Engineer: The starting design is an 80-residue minibinder against a hemoglobin from Betaproteobacteria.

Target: MSSNAIFFGWNRSLPGRERLSAEHFQEFVQYLAALQLRGSIDGFEPVFLEPHGGDLNGFILIRGEQAKLDALQASDDWVTHMTRAMLHLDGSGVARALTGDLVHGRMALWTGLIPSS

Starting binder: GKLNIDDSDLSAEQQLVLQLAIAAVVVHEAAGEEINEEVIEEIVDQVSDFYDYLAEEFGDDDFEYLTRDEIREIVEDFLN

A model of the two together, with the target as the first chain:
């Protein structure tokens, strides 16, 4: 299945690890910036959610070509960053995602699978 | 000097600087620091140094070099 993004999301810092989260966020943004200039990703957008009572409070959407994003997720540097994140973030996780025209394609598949009547 | 800044008007390099600045601000705030002019200067220096590293390591003919003053403008616009 086609995908053109990585969704990296988290709830919040584990209690007492907020400075570690801030420092790692800066290092991770620096890492993503280098990846973008290298052409490994097309871009990234950190998003902090306003308080809403749920267990997702922040995420970074990372856009790119499927083959490059797959290679990125298999790389030692990516795995190191994701493993570091687990040491200070509650509820962190990564999902394949799709945006733009791929959404329309997935919705067409979903619509075609709706049972008749 | 304004760049008519909203996210849709920023070049790719300017967006990278904005993301670097946001991350630096988060570190300073997590350390309990008030974002005053002294801290803003530290952020501008930190972002500018890293941007220069990126330009040296990955810059090509199409890379938009941003000066320290241009980086300061982005940082200050974000903080206002």
């Amino acid at each position: 299945m086609s995908s053109n993004a990585i969704f990296f999301g988290w709830n919040r810092s584990l209690p007492g690890r907020e400075r570690l989260s801030a420092e790692h966020f800066q290092e991770f943004v620096q890492y993503l910036a280098a990846l973008q200039l290298r052409g490994s990703i097309d871009g990234f957008e950190p998003v902090f959610l306003e308080p809403h009572g749920g267990d997702l409070n922040g995420f970074i959407l990372i856009r790119g070509e499927q083959a490059k994003l797959d290679a990125l997720q298999a790389s030692d540097d990516w795995v190191t960053h994701m493993t570091r994140a687990m040491l200070h973030l509650d509820g962190s996780g990564v999902a394949r995602a799709l945006t733009g025209d791929l959404v329309h394609g997935r919705m067409a598949l979903w619509t075609g699978l709706i049972p008749s009547s | 000097g304004k760049l008519n800044i909203d996210d849709s008007d920023l070049s790719a390099e300017q967006q990278l600087v904005l993301q670097l600045a946001i991350a630096a601000v988060v570190v300073h705030e997590a350390a309990g620091e008030e974002i005053n002019e002294e801290v803003i200067e530290e952020i501008v220096d930190q972002v500018s140094d890293f941007y220069d590293y990126l330009a040296e390591e990955f810059g090509d003919d199409d890379f938009e070099y941003l000066t320290r003053d241009e980086i300061r403008e982005i940082v200050e616009d974000f903080l206002n």

How does it sit?

Analyst: Every structure and binding effect here is a computed, presumably reasonable guess, and none is measured. The binder's first helix lies along a target helix, with Ala23 against target Phe25, Gln26 and Val29. Binder Leu16 and Gln19 reach target Phe44 on a strand, while Val26 and Val27 meet target Ala22. From the second helix, Phe50, Leu54 and Phe58 cover the target from Gln30 to Arg38. This design is our first incumbent, the best so far, on which mutants are built.

Engineer: What happens with A31L and F58D together?

Analyst: Ala31, in the first helix, grazes target Arg19, and Phe58 rests on target Ala34, Leu37 and Arg38. Predicted binding is greatly reduced. Leu31 still only grazes Arg19, and Asp58 skims Leu37 and Arg38, with some packing shifts elsewhere. This mutant cannot tell us which replacement is responsible.

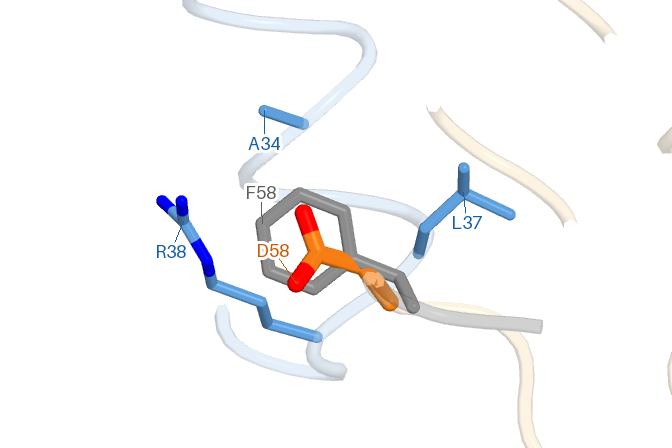
F58D beside target Ala34, Leu37 and Arg38, with the old side chain gray, the new one orange and target residues blue. Here and below, any dashes link polar atoms that lie close in one sampled model; some don't hold up in repeat predictions, and the text doesn't count them.

Engineer: And A23K?

Analyst: Ala23 sits mid-interface, against target Phe25, Gln26 and Val29. With lysine there, predicted binding is sharply reduced, and the binder cannot be placed reliably. A long, charged side chain probably has no room where a methyl group fits.

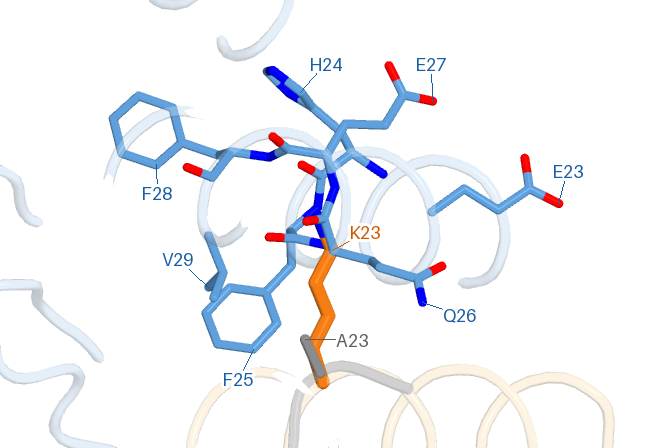
A23K laid onto the earlier design's pose, with target residues Glu23 through Val29.

Engineer: What about A30D with A31Y?

Analyst: The backbone of Ala30 hydrogen-bonds to target Arg19, which Ala31 brushes. The pair leaves predicted binding reduced. Asp30 forms a salt bridge with Arg19 and meets target Ala22, while Tyr31 lies against Arg19 and hydrogen-bonds to target Glu23. These contacts look favorable and do not explain the loss.

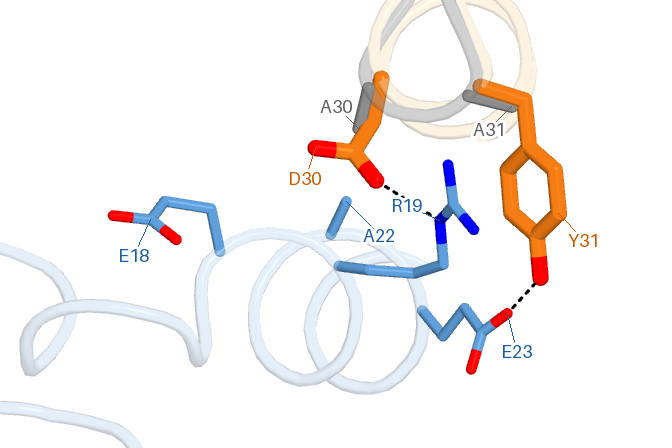
A30D and A31Y with target Glu18, Arg19, Ala22 and Glu23.

Engineer: How does A30I fare alone?

Analyst: It replaces the same alanine, whose backbone bonds to target Arg19, and predicted binding is greatly reduced. Ile30 presses against target Arg19 and Ala22, but the hydrogen bond is gone. The branched side chain may keep the backbone from approaching closely.

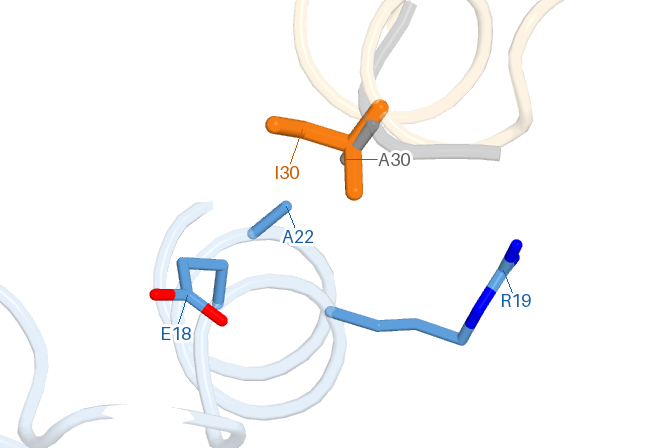
A30I beside target Glu18, Arg19 and Ala22.

Engineer: Suppose A30G comes with Q46Y.

Analyst: Ala30 has its bond to target Arg19, and Gln46, in the second helix, hydrogen-bonds to target Gln26. Predicted binding is severely reduced, with no trustworthy arrangement of the complex. Glycine could loosen the helix, or tyrosine could crowd Gln26, but their effects cannot be separated.

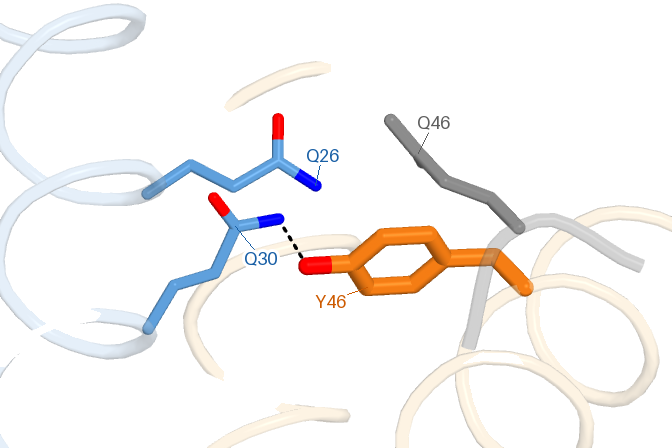
Q46Y with target Gln26 and Gln30.

Engineer: What do A24L and F58Y do?

Analyst: Ala24, in the first helix, just reaches target Gln26, while Phe58 covers target Ala34, Leu37 and Arg38. This mutant has much reduced predicted binding. Leu24 leans on Gln26, Tyr58 loses Ala34, and binder Gln46 loses its hydrogen bond. Leucine may intrude on that bond, though either replacement could be at fault.

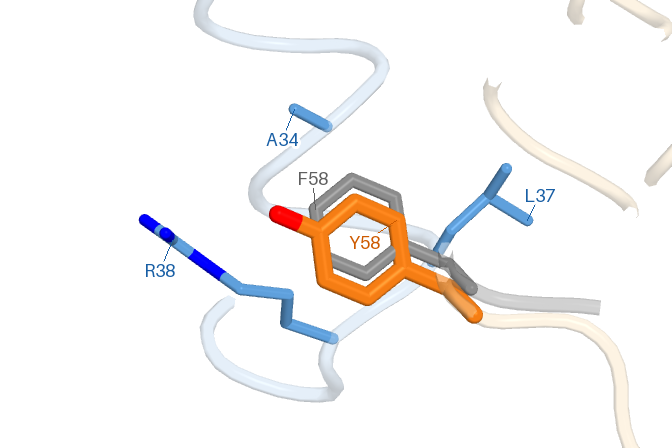
F58Y beside target Ala34, Leu37 and Arg38.

Engineer: And Q46D with Y65K?

Analyst: Gln46 bonds to target Gln26, whereas Tyr65, in a binder loop, has no lasting contact. Predicted binding is reduced. Neither new residue engages the target steadily, and binder Val27 leaves target Glu23. Aspartate may be too short to reach Gln26, but the loop replacement could also contribute.

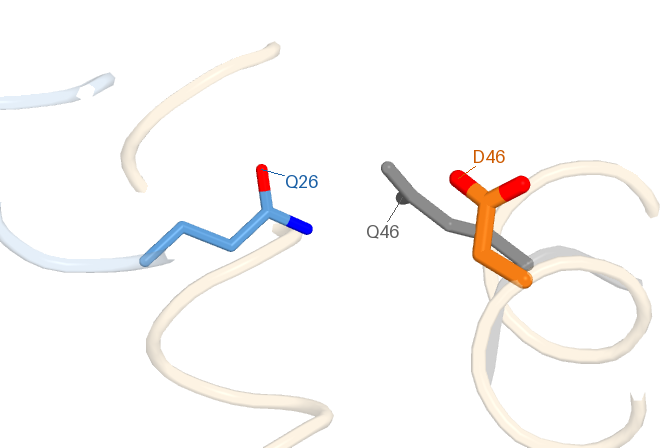
Q46D with target Gln26.

Engineer: How about Q19F with A30I?

Analyst: Binder Gln19 lies on the target's strand residues Phe44 and Pro46, and Ala30 bonds to target Arg19. Here predicted binding is greatly reduced, and the binder's placement is uncertain. A30I is already costly alone, so this says little about phenylalanine.

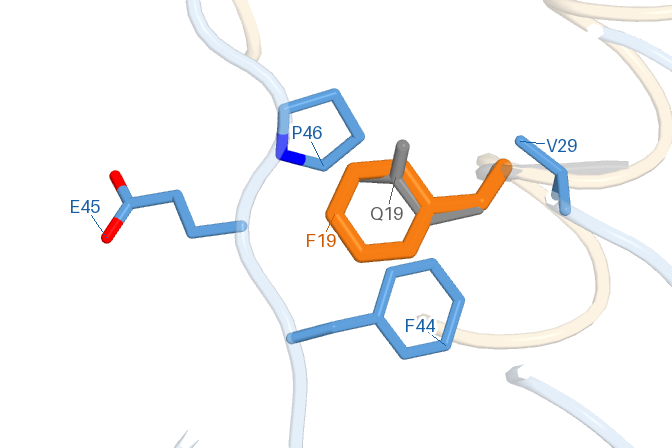
Q19F among target Val29, Phe44, Glu45 and Pro46.

Engineer: What about Q19N with A31N?

Analyst: Gln19 rests on target Phe44 and Pro46, and Ala31 hardly reaches target Arg19. Predicted binding is improved, and this mutant becomes the incumbent, carrying both replacements forward. Asn19 keeps the strand contacts and adds a hydrogen bond to the backbone of Phe44, while Asn31 hydrogen-bonds to Arg19. Short amides plausibly suit both sites by reaching polar partners with little bulk, though neither earns separate credit.

Elsewhere, binder Val26 gains target Phe25 and Phe48. Binder Leu16 leaves Phe44, Val27 leaves target Glu23, and binder Asp7 comes near the like-charged target Glu45.

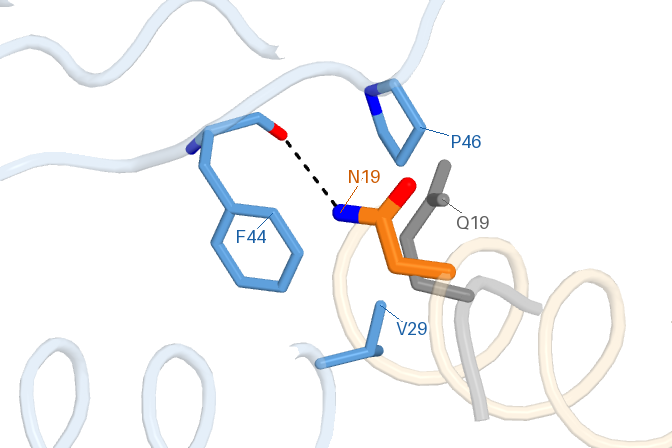
Q19N with target Val29, Phe44 and Pro46.

Engineer: What does A12G do on that background?

Analyst: Ala12, early in the first helix, lightly touches target Gln36. Predicted binding is essentially unchanged, so the incumbent stays. Gly12 makes the same faint contact, suggesting that the methyl group contributes little.

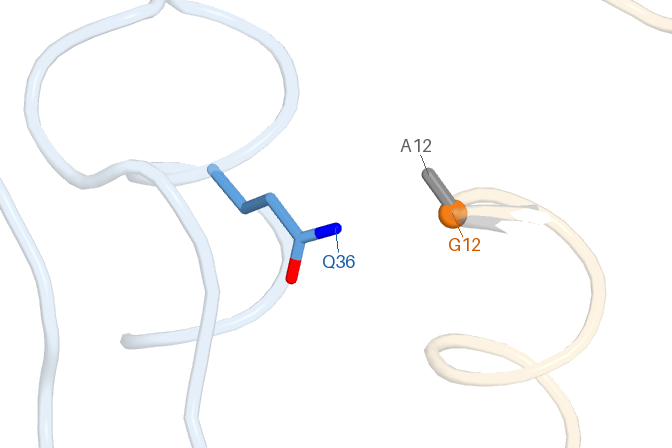
A12G beside target Gln36.

Engineer: And A23W?

Analyst: Ala23 is still tucked against target Phe25, Gln26 and Val29. Tryptophan leaves predicted binding strongly reduced. It keeps those neighbors and reaches target Phe48, but binder Asn19 loses its backbone hydrogen bond and Val26 loses Phe25. The large ring probably wedges the helix out of position, so its extra contact comes at the expense of others.

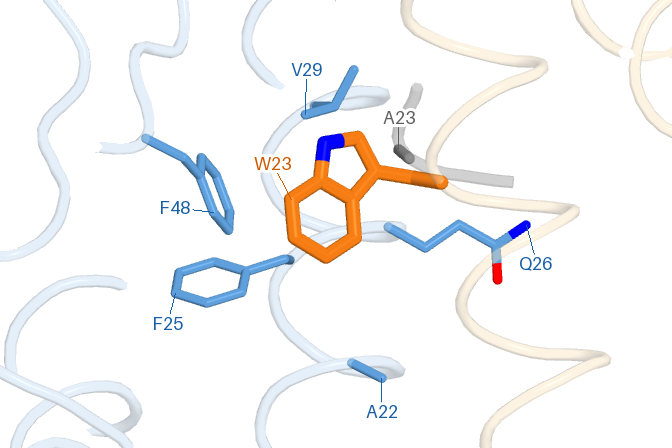
A23W among target Ala22, Phe25, Gln26, Val29 and Phe48.

Engineer: How does A23L compare?

Analyst: It takes alanine's place against the same target patch of Phe25, Gln26 and Val29. Predicted binding is again greatly reduced, and no dependable pose emerges. Since charged, aromatic and aliphatic replacements all fare badly here, size is the likely common problem.

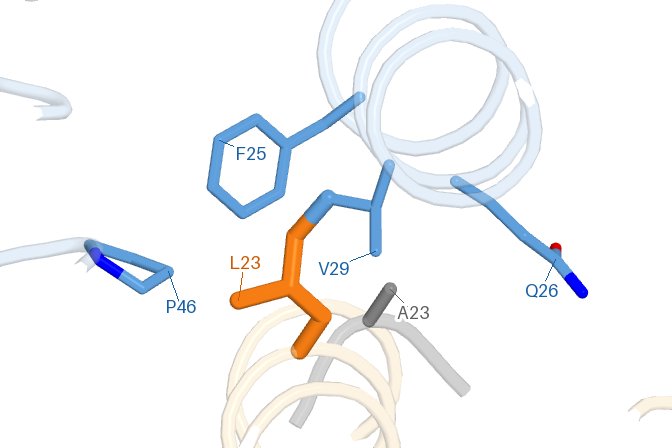
A23L with target Phe25, Gln26, Val29 and Pro46.

Engineer: What happens with F58D alone?

Analyst: Phe58 lies across target Ala34, Leu37 and Arg38. With aspartate, predicted binding is improved, and F58D joins Q19N and A31N in the incumbent. Asp58 only skims those residues, but the surroundings adjust. The backbone of binder Ala12 hydrogen-bonds to target Gln36, Leu20 gains target Ala33, and Tyr65 takes over from binder Phe63 on Leu37.

Removing the ring may let the binder settle better. A negative charge near Arg38 could also help, although no salt bridge appears. The earlier loss with A31L and F58D may therefore reflect Leu31 or the different background.

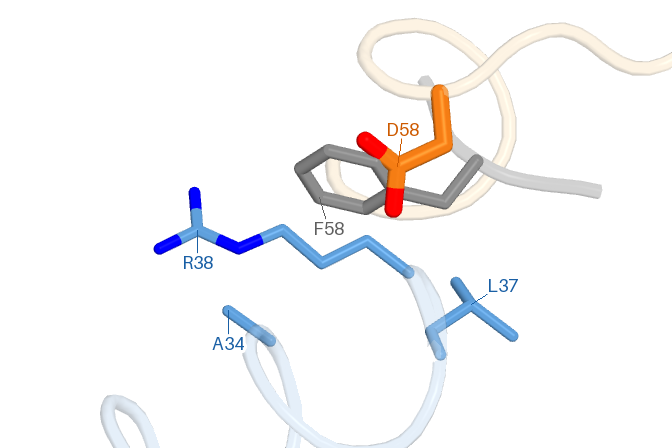
F58D beside target Ala34, Leu37 and Arg38.

Engineer: What about A12Y?

Analyst: Ala12 now has that backbone bond to target Gln36. Predicted binding is reduced by a wide margin. Tyr12 merely brushes Gln36, without the bond, and binder Phe63 displaces Tyr65 on target Leu37. The bulky ring seems to undo part of the incumbent's adjusted fit.

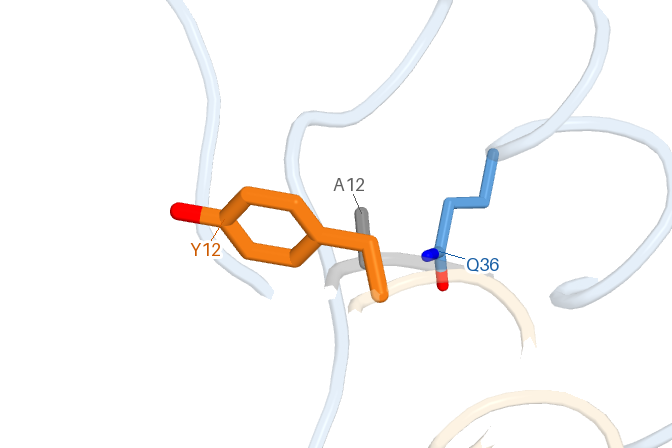
A12Y with target Gln36.

Engineer: And A24N?

Analyst: Ala24 makes only glancing contact with target Gln26. This replacement leaves predicted binding about unchanged and is not kept. Asn24 is just as marginal, apparently finding no hydrogen-bond partner on the target.

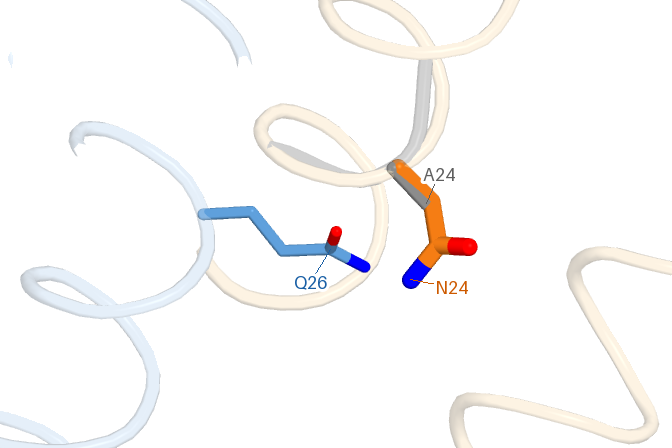
A24N beside target Gln26.

Engineer: Suppose A12Y is combined with A23G.

Analyst: Ala12 bonds to target Gln36, and Ala23 nestles against target Phe25, Gln26 and Val29. Relative to the incumbent, predicted binding is reduced. Tyr12 lies against Gln36 and hydrogen-bonds to its backbone, while Gly23 loses Val29 and scarcely meets the other two. Binder Ile22 gains Phe25, and Asp58 forms a salt bridge with target Arg38. The loss is smaller than with A12Y alone, so glycine may allow a shift that partly accommodates tyrosine. Its effect alone is unknown.

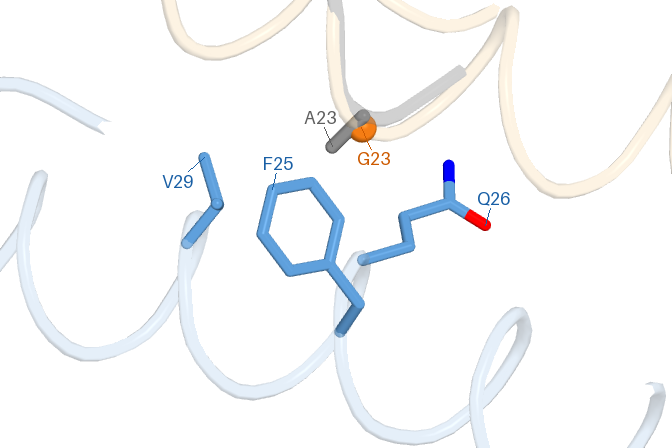
A23G with target Phe25, Gln26 and Val29.

Engineer: What do Y51F and D58E do?

Analyst: Both are in the second helix, where Tyr51 has no persistent target contact and Asp58 skims target Ala34, Leu37 and Arg38. Predicted binding is reduced. Phe51 reaches Leu37 and Glu58 forms a salt bridge with Arg38. However, binder Ala12 loses its bond to target Gln36, Leu54 leaves target Ala33, and Tyr65 leaves Leu37. The new contacts may pull the binder from a better arrangement, though neither replacement can be singled out.

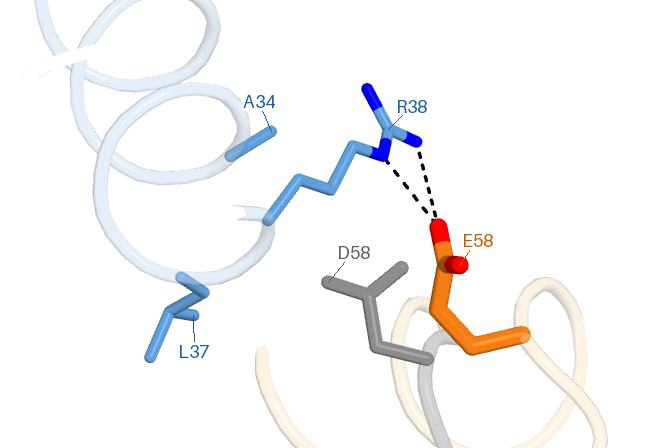
D58E beside target Ala34, Leu37 and Arg38.

Engineer: Which design is best overall?

Analyst: The one carrying Q19N, A31N and F58D. Its predicted binding is greatly improved over the start, and its interface is modelled with confidence.

Final binder: GKLNIDDSDLSAEQQLVLNLAIAAVVVHEANGEEINEEVIEEIVDQVSDFYDYLAEEDGDDDFEYLTRDEIREIVEDFLN

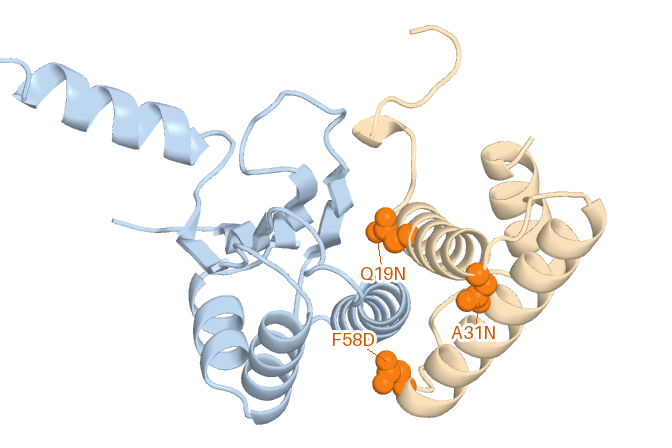
The final complex, with the target pale blue, the binder pale orange and the side chains from Q19N, A31N and F58D as orange spheres.

Engineer: So what does this target want from a binder?

Analyst: The predictions favor a closely seated helix with a small residue at its center: Ala23 against target Phe25, Gln26 and Val29. Around it, aliphatic Leu16, Leu20, Val26 and Val27 line the target helix, with Val26 also reaching target Phe48. Binder Phe50, Leu54 and Tyr65 extend this largely nonpolar surface over target Gln30, Ala33, Ala34 and Leu37.

At the edges, they favor compact residues that permit hydrogen bonds. Alanines at binder positions 12 and 30 offer their backbones to target Gln36 and Arg19. Asparagines at 19 and 31, supported only as a pair, reach the target's Phe44 backbone and Arg19. With those in place, aspartate is preferred to phenylalanine at 58.

They argue against enlarging Ala23, and against bulky side chains at 12 or 30. Extra contacts are no guarantee either: every mutant that adds a salt bridge has reduced predicted binding, although each carries a second replacement. A new contact seems most useful when the rest of the helix stays seated.